# Side-chain replacements in an antibody Fv directed at a YchJ family protein

A loop tryptophan, with tyrosine, phenylalanine and leucine side chains nearby, is the most distinctive residue of the site on this bacterial YchJ family protein. From there the site runs across strands rich in acidic residues to a loop containing adjacent prolines. All structures and binding effects described here are computed rather than measured.

Target sequence: MTNHCYCGNNGSFAQCCEPLIRTAKKPLTPEQLMRSRYSAYSTGNAQYLLDTLAPEKRQLDEKAKIQQTIDSTKWIGLKIVSTEFDDSKPNQGSVEFVAFYQENGIQQLHECSRFIKQDSHWFYLDGEHLPPIKIGRNDRCFCNSGKKYKKCHGN

Starting Fv: VH: QVQLVQSGAEVKKPGSSVKVSCKASGGTYKHIIDSWVRQAPGQGLEYLGYIFPTYGITRYNQKFKGRVTITADKSTSTAYMELSSLRSEDTAVYYCAREVLQSLTQPSRYYWGQGTMVTVSS VL: DVVMTQSPLSLPVTLGQPASISCRSSQSVVTFDLNTYLYWFQQRPGQSPRRLIYKVSNRDSGVPDRFSGSGSGTDFTLKISRVEAEDVGVYYCMQKLHSPYTFGQGTKLEIK

Predicted starting complex, target first:
Amino acid sequence: MTNHCYCGNNGSFAQCCEPLIRTAKKPLTPEQLMRSRYSAYSTGNAQYLLDTLAPEKRQLDEKAKIQQTIDSTKWIGLKIVSTEFDDSKPNQGSVEFVAFYQENGIQQLHECSRFIKQDSHWFYLDGEHLPPIKIGRNDRCFCNSGKKYKKCHGN
Amino acid sequence: QVQLVQSGAEVKKPGSSVKVSCKASGGTYKHIIDSWVRQAPGQGLEYLGYIFPTYGITRYNQKFKGRVTITADKSTSTAYMELSSLRSEDTAVYYCAREVLQSLTQPSRYYWGQGTMVTVSS
Amino acid sequence: DVVMTQSPLSLPVTLGQPASISCRSSQSVVTFDLNTYLYWFQQRPGQSPRRLIYKVSNRDSGVPDRFSGSGSGTDFTLKISRVEAEDVGVYYCMQKLHSPYTFGQGTKLEIK
Repeated sequence: MTNHCYCGNNGSFAQCCEPLIRTAKKPLTPEQLMRSRYSAYSTGNAQYLLDTLAPEKRQLDEKAKIQQTIDSTKWIGLKIVSTEFDDSKPNQGSVEFVAFYQENGIQQLHECSRFIKQDSHWFYLDGEHLPPIKIGRNDRCFCNSGKKYKKCHGN
Repeated sequence: QVQLVQSGAEVKKPGSSVKVSCKASGGTYKHIIDSWVRQAPGQGLEYLGYIFPTYGITRYNQKFKGRVTITADKSTSTAYMELSSLRSEDTAVYYCAREVLQSLTQPSRYYWGQGTMVTVSS
Repeated sequence: DVVMTQSPLSLPVTLGQPASISCRSSQSVVTFDLNTYLYWFQQRPGQSPRRLIYKVSNRDSGVPDRFSGSGSGTDFTLKISRVEAEDVGVYYCMQKLHSPYTFGQGTKLEIK
């Protein structure tokens, strides 16, 4: 039995993303924020997703749109591909990730997401959609089973 | 600045194949996606497919299933589109387009080739 | 396939007047992170297309500020605040979320 957060990090949800979502604790990095936003989608916390979206990106009906995504999508894994941080621009960062979901088979959302720090808080700004990736047969499966892909979701 | 230069116009007979090249100038990028789009005379744009060389992924419009092959050669910065079993309705201008992501912190940029006229006639 | 429907298909406009082009998708083009993969391209007579607008409302490099994009969900609009002679051409919306990527039919803008 694996003890992983929804975002795939070691440790339970309660030890990883839940404090960021449900208390005054705040993400310290773009990656922590991205992982917590993924967990918030998985656990249905629309308010956290709205509150961590950059204020200038929020539209009047934004929370309702977020709720529709939560209701319509079954998330089944997350893979962090890379991160970028430029020391000369300490208020900006990015995370490239693949989020896996179930919709008539296994689907991927591959995105390079940008983040900005305002008033000591990280916010999600926007992203660039990328094509799906190929997962190696001997790679660790994205679902936290501990199995190789070929013996899990790639079977 | 990226420039995309395509191979020259072609006249082909029905049943044959055509291979259009698209050579890109310019630098090093985090990700490159090379797409192919066609436009029949007097008609709109129609997407054929893409190649994502970083992961060796291709995707094709299912309308063209089995007839389109998209490849890339990283050493020459050239993408190729091959269309087989040509029909008269394949007469069109064929465009390559390149989306580049130089770094994860910058928005992507998008470039088009000049187009390659392919005429299929008996 | 996602069908992209443009209106109008032909748009004669008096020089200096505004123009508006609608695009509707048959499916949502919004991801869970609220990015909307809706794009606008311009094709001038005899030229290759060029990208004008990416992700609904962001102008590409070198695109004049008289062009603006808006919309959400399945309904999108490209506006030109004051049409100039160089704006003659065909305008396409495109979605880049669902495979295969698809274009609208095109809207031909002409000066009357």

Binder residues carry the prefix H: (heavy chain) or L: (light chain), and target residues have no prefix. Numbering is sequential along each chain and follows no antibody scheme. Each variant is built on and compared with the template, the best design up to that point.

## H:Y50N/L:L97G

Our model estimates that H:Y50N/L:L97G greatly diminishes binding. In the template, H:Y50 in CDR-H2 rests against P131, and L:L97 in CDR-L3 lies against H129. The variant cannot be placed reliably on the target, so its contacts are unknown. Asparagine lacks the aromatic face that suits a proline ring, and glycine has no side chain. Lost packing is therefore a plausible cause, although the two effects cannot be separated. The starting design remains the template.

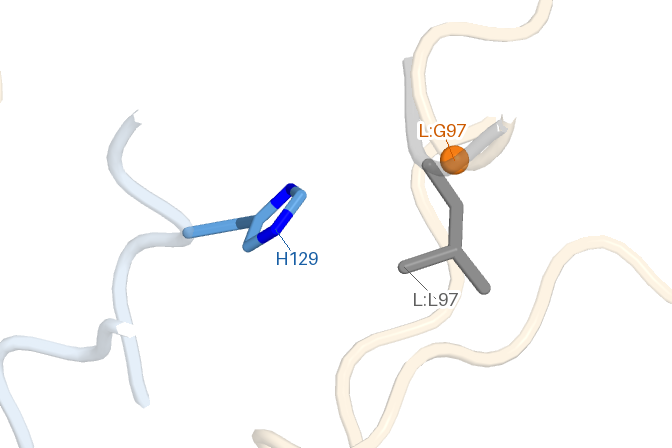
L:L97G beside target H129, with the variant laid onto the template's pose; in all close-ups the old side chain is gray, the new one orange and target residues blue. Throughout, dashed lines are the polar contacts of just the one model drawn; the text follows the consensus of the predictions, so the two can differ.

## L:K55L

With L:K55L, the Fv is predicted to bind far more loosely. L:K55 in CDR-L2 forms salt bridges with D126 and E128 and a hydrogen bond to the backbone of G127. No dependable structure of the complex emerges for the variant, but a leucine side chain can supply neither the charge nor the hydrogen bond. Because this replacement is made alone, it suggests that the acidic patch needs a positive partner. The lysine stays.

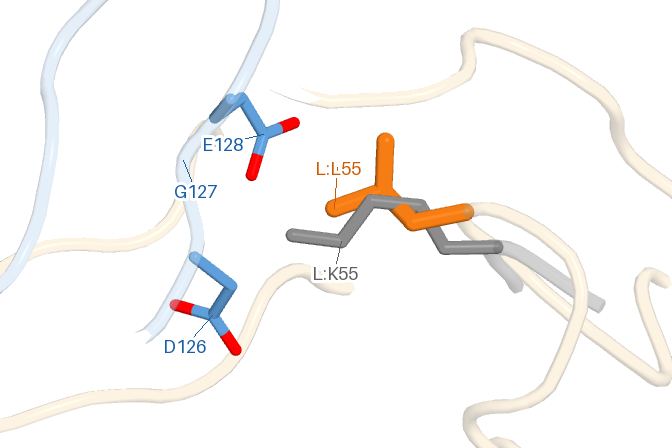
L:K55L with target D126, G127 and E128.

## L:F32P/L:L34G

L:F32P/L:L34G is expected to leave the Fv binding much less tightly. Both positions lie in CDR-L1. L:F32 sits among Y41, T69, W75, F97 and L109, with its backbone hydrogen-bonded to Y41, while L:L34 leans on the helical residues E62, K65 and I66. The variant's binding mode is unresolved. The replacements remove nonpolar surface and alter the loop's flexibility, and either effect could account for the loss. The template is unchanged.

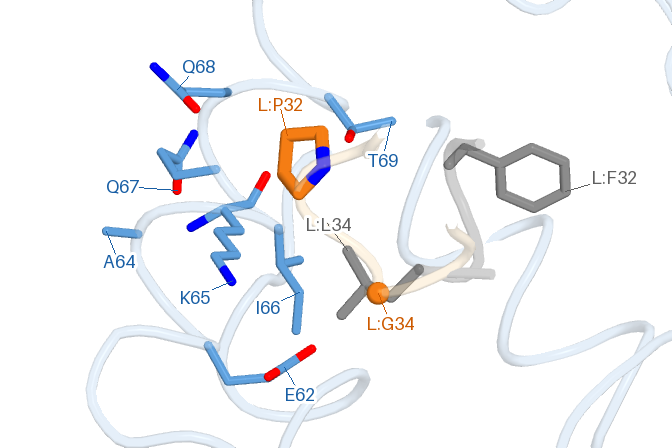
L:F32P/L:L34G superposed on the template's pose, near target E62, K65, I66 and T69.

## H:S103R/L:F32W

The model estimates that H:S103R/L:F32W sharply weakens binding. H:S103 in CDR-H3 only grazes E84, whereas L:F32 is lodged in the hydrophobic cluster around W75. Arginine might seem suited to a glutamate, and tryptophan preserves aromatic character, yet the variant has no trustworthy placement. Either larger side chain may be too bulky for its surroundings. Neither is kept.

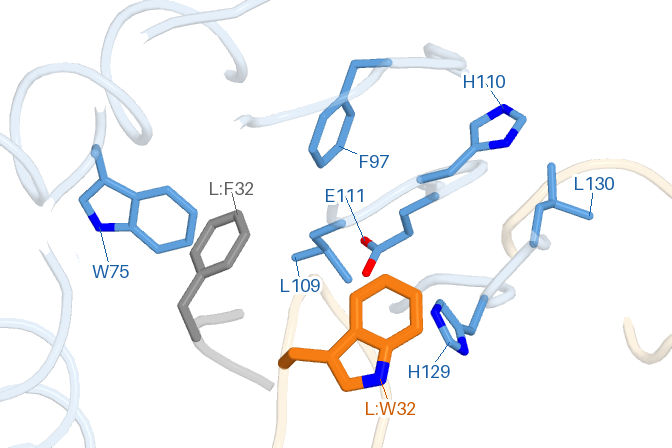
L:F32W laid onto the template's pose, among target W75, F97, L109, E111 and H129.

## H:L101F/L:L34D

For H:L101F/L:L34D, the prediction is much looser binding. In the template, H:L101 in CDR-H3 contacts C112, and L:L34 covers part of the helix bearing E62. Aspartate would exchange that nonpolar contact for a negative charge near a glutamate. Repulsion is a reasonable inference, but the variant's contacts cannot be established and the phenylalanine may also contribute. The pair is not carried forward.

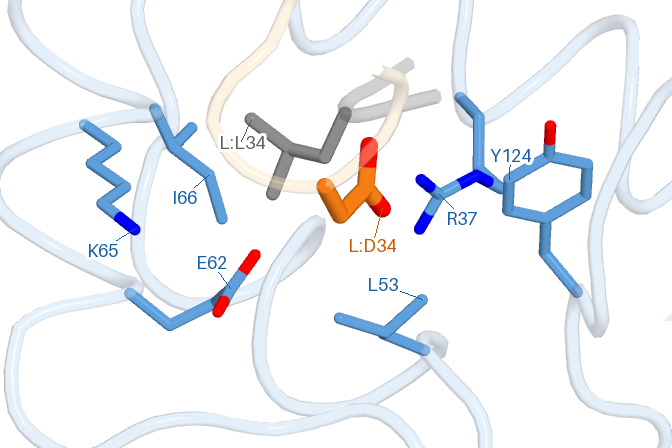
L:L34D overlaid on the template's pose, with target R37, E62, K65, I66 and Y124.

## L:F32S/L:L34W

L:F32S/L:L34W probably leaves the Fv binding far less tightly, according to the model. Serine is too small and polar to reproduce the packing of L:F32 against Y41 and W75, and tryptophan may crowd the helix where L:L34 fits. With no reliable complex to inspect, both explanations remain tentative. The starting design is retained.

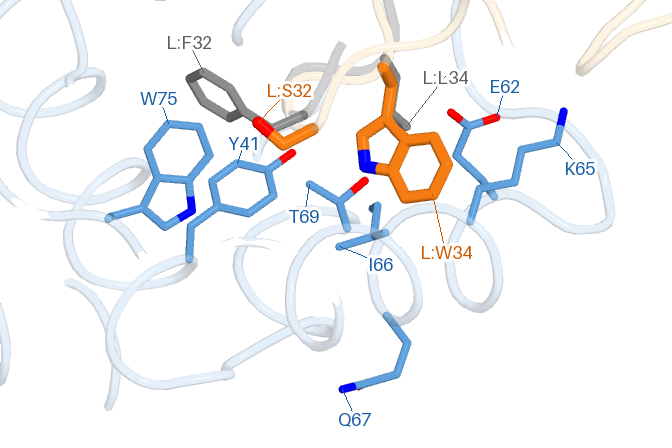
L:F32S/L:L34W placed on the template's pose, with target Y41, E62, K65, I66, T69 and W75.

## H:F52L/H:R59S

By our model's estimate, H:F52L/H:R59S strongly reduces binding. Within CDR-H2, H:F52 lies against H110 and P131, while H:R59 makes only marginal contact with P132. The variant's position on the target is uncertain. Leucine stays hydrophobic but gives up a flat ring that may suit histidine and proline, although a role for the lost arginine cannot be excluded. Both replacements are dropped.

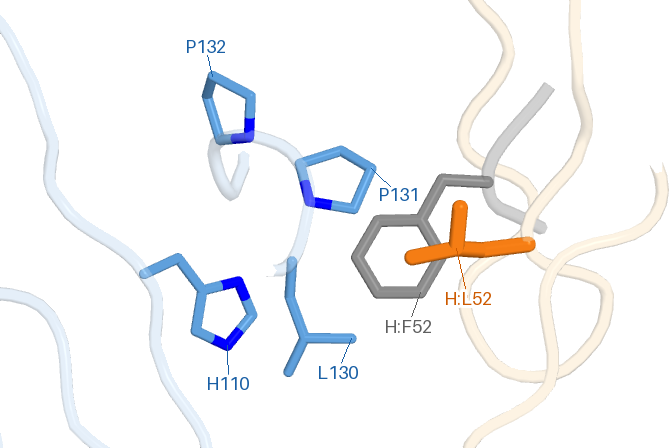
H:F52L with target H110, L130, P131 and P132.

## L:T31V/L:D33M

With L:T31V/L:D33M, the Fv is predicted to bind more tightly. L:D33 hydrogen-bonds to Y124 but holds its negative charge close to E111. L:M33 instead packs against M34, R37, F97 and Y124, and its backbone bonds to Y41. L:V31 keeps the threonine's contact with L109 and adds Y101.

Elsewhere, H:K30 engages S82 and E84 and forms a salt bridge with E96. H:L104 loses its C112 contact and its backbone bond to E84, and L:F32 loses its backbone bond to Y41. Relieving charge repulsion while filling hydrophobic space plausibly explains the gain, though this variant isolates neither replacement. It becomes the template.

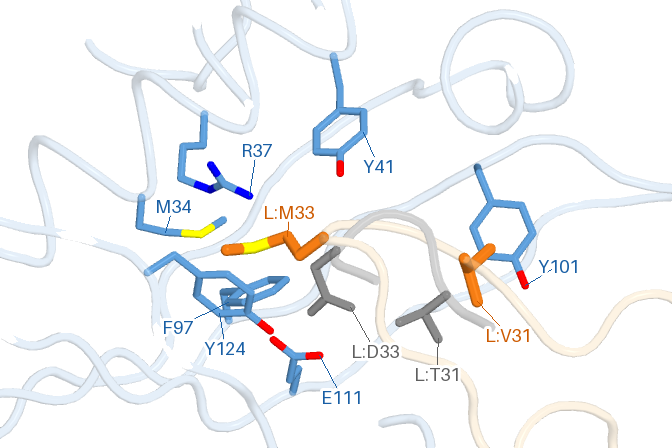
L:T31V/L:D33M with target M34, R37, Y41, F97, Y101, E111 and Y124.

## H:L101F/L:F32P

H:L101F/L:F32P is expected to leave the Fv binding about as tightly as the template. H:F101 touches E128 and L130, just as the leucine now does. L:P32 gives up the phenylalanine's contacts with M34, Y38, Y41, F97 and L109, and sits against T73, W75 and Y101. In the heavy chain, H:L104 regains its E84 bond and C112 contact, while H:K30 loses its salt bridge to E96.

Each replacement appears earlier in a variant with a large predicted loss, paired with a change at L:L34. Their tolerance here may reflect the retained leucine, the presence of L:M33, or both. The template does not change.

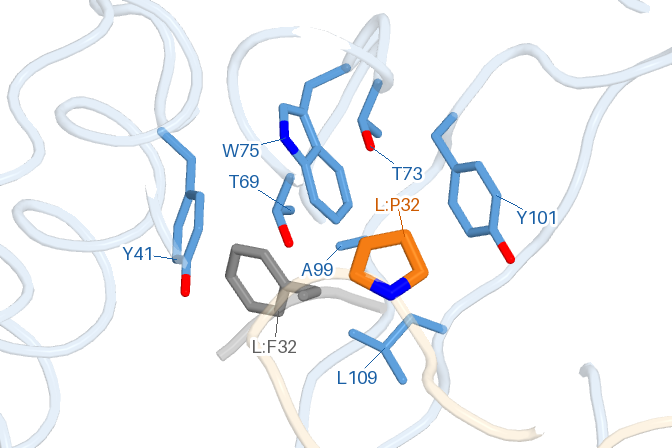
L:F32P with target Y41, T69, T73, W75, Y101 and L109.

## H:Y50R

Our model estimates that H:Y50R greatly diminishes binding. The template's tyrosine lies against P131, and the arginine variant yields no credible binding arrangement. A flexible, charged side chain is probably a poor substitute for an aromatic ring on proline, a reading also consistent with the earlier variant containing H:Y50N. The tyrosine is retained.

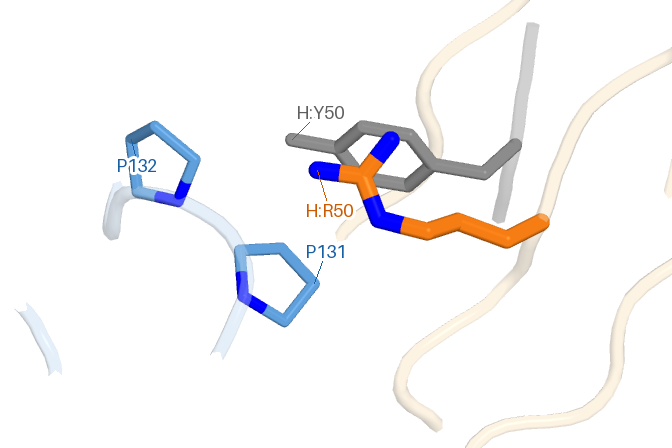
H:Y50R beside target P131 and P132.

## H:G56D/L:F32P

For H:G56D/L:F32P, the prediction is tighter binding. H:G56 in CDR-H2 has no persistent contact with the target, whereas H:D56 hydrogen-bonds through its backbone to K134. Its negative charge may also suit that lysine, although no salt bridge is seen. L:P32 again settles against T73, W75 and Y101, and L:M33 gains Y38, Y41 and W75, apparently taking over space from the phenylalanine. The H:K30 bond to S82, the H:S103 bond to E84 and the H:L101 contact with L130 are lost.

The neutral result for H:L101F/L:F32P hints that the aspartate contributes, but neither replacement is tested alone. Both enter the template.

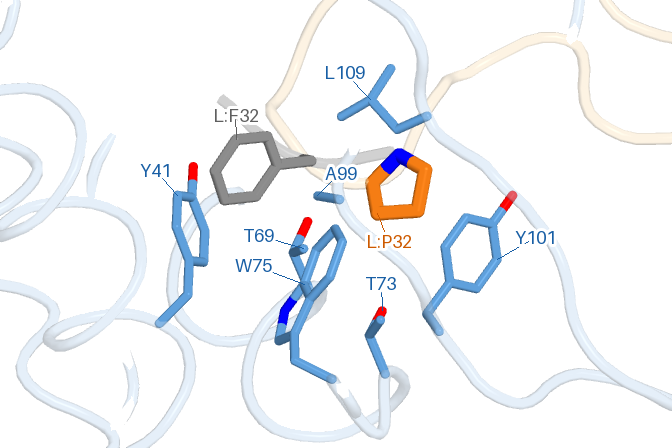
L:F32P among target Y41, T69, T73, W75, A99, Y101 and L109.

## L:M33F/L:K96T

In the model, L:M33F/L:K96T probably leaves the Fv binding less tightly. L:F33 keeps most of the methionine's hydrophobic partners and adds a backbone bond to Y41, but it no longer reaches M34. Its neighbor L:L34 also loses contact with K65. In CDR-L3, L:T96 preserves the lysine's backbone bond to H129. A rigid ring may fit the cluster less well than flexible methionine, although the contact changes are modest and do not show which replacement is responsible. Neither is adopted.

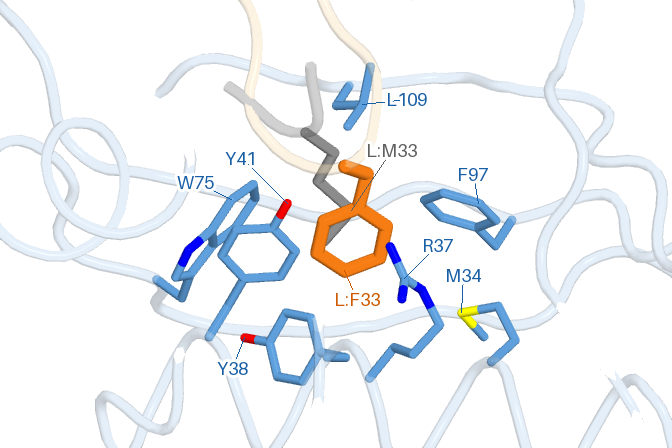
L:M33F with target M34, Y38, Y41, W75, F97 and L109.

## H:L101E/L:N35T

The model estimates that H:L101E/L:N35T weakens binding. H:L101 rests on E128, whereas H:E101 leaves that residue and only brushes C112. In CDR-L1, L:T35 maintains the asparagine's hydrogen bond to E111. H:D56 loses its bond to K134, while bonds form from H:K30 to S82 and from L:Y37 to H129. Repulsion between the new glutamate and E128 would fit these changes, but the threonine may share responsibility. The template stands.

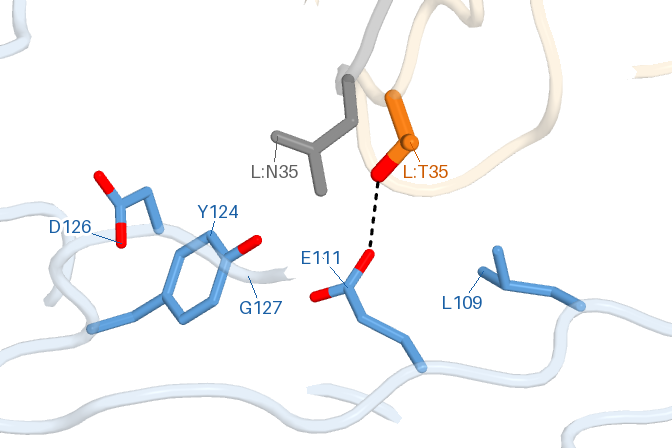
L:N35T with target L109, E111, Y124, D126 and G127.

## L:V31T

With L:V31T, the Fv is predicted to bind more tightly. The replacement restores the starting residue, and both side chains contact L109, so the direct contact does not explain the gain. Nearby, L:L34 picks up T69 and L:Y37 bonds to the backbone of H129, while L:M33 loses Y38. The more polar threonine may favor a slightly different seating of CDR-L1. The result also suggests that L:D33M drives the earlier gain of L:T31V/L:D33M, although the surrounding sequence differs. The threonine is kept.

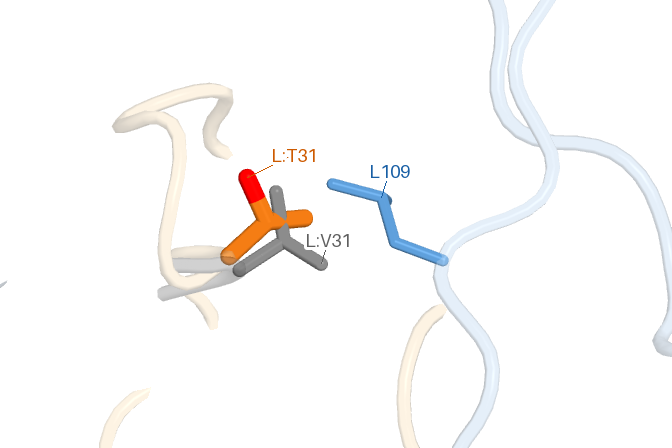
L:V31T beside target L109.

## The resulting design

The best design overall carries H:G56D/L:F32P/L:D33M relative to the start. It is predicted to bind far better than the starting Fv, and its interface is modelled with confidence.

Final Fv: VH: QVQLVQSGAEVKKPGSSVKVSCKASGGTYKHIIDSWVRQAPGQGLEYLGYIFPTYDITRYNQKFKGRVTITADKSTSTAYMELSSLRSEDTAVYYCAREVLQSLTQPSRYYWGQGTMVTVSS VL: DVVMTQSPLSLPVTLGQPASISCRSSQSVVTPMLNTYLYWFQQRPGQSPRRLIYKVSNRDSGVPDRFSGSGSGTDFTLKISRVEAEDVGVYYCMQKLHSPYTFGQGTKLEIK

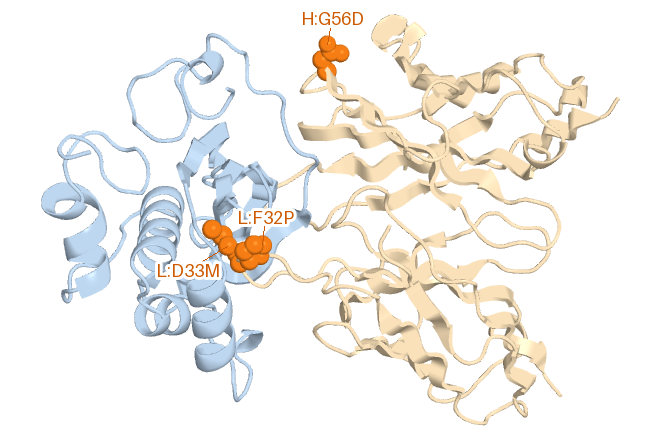
The whole final complex, with the target pale blue, the binder pale orange and the side chains that differ from the start as orange spheres.

## What the target wants from a binder

At the cluster around W75, the predictions favor a flexible hydrophobic side chain at L:33, where methionine reaches M34, Y41, W75, F97 and L109. Proline is accommodated beside it at L:32, and threonine is preferred to valine at L:31 in that setting. Leucine is the safest choice at L:34, against K65, I66 and T69. Every variant that replaces it fares far worse, though always with a second change present.

Across the acidic strands, the predictions favor lysine at L:55 to pair with D126 and E128. The modelled interface also includes hydrogen bonds from L:N35 and L:Y37 to E111, and salt bridges from H:K30 to E84 and E96. At the proline loop, the favored arrangement places aromatic rings on P131, with firmer evidence for H:Y50 than for H:F52, and an aspartate at H:56 near K134.

The clearest changes to avoid are removing the charge at L:55 and exchanging the ring at H:50 for arginine. More tentatively, the predictions disfavor acidic side chains at L:33, L:34 and H:101, each of which lies near a target glutamate, and added bulk in CDR-L1, such as tryptophan at L:32 or L:34 or phenylalanine at L:33.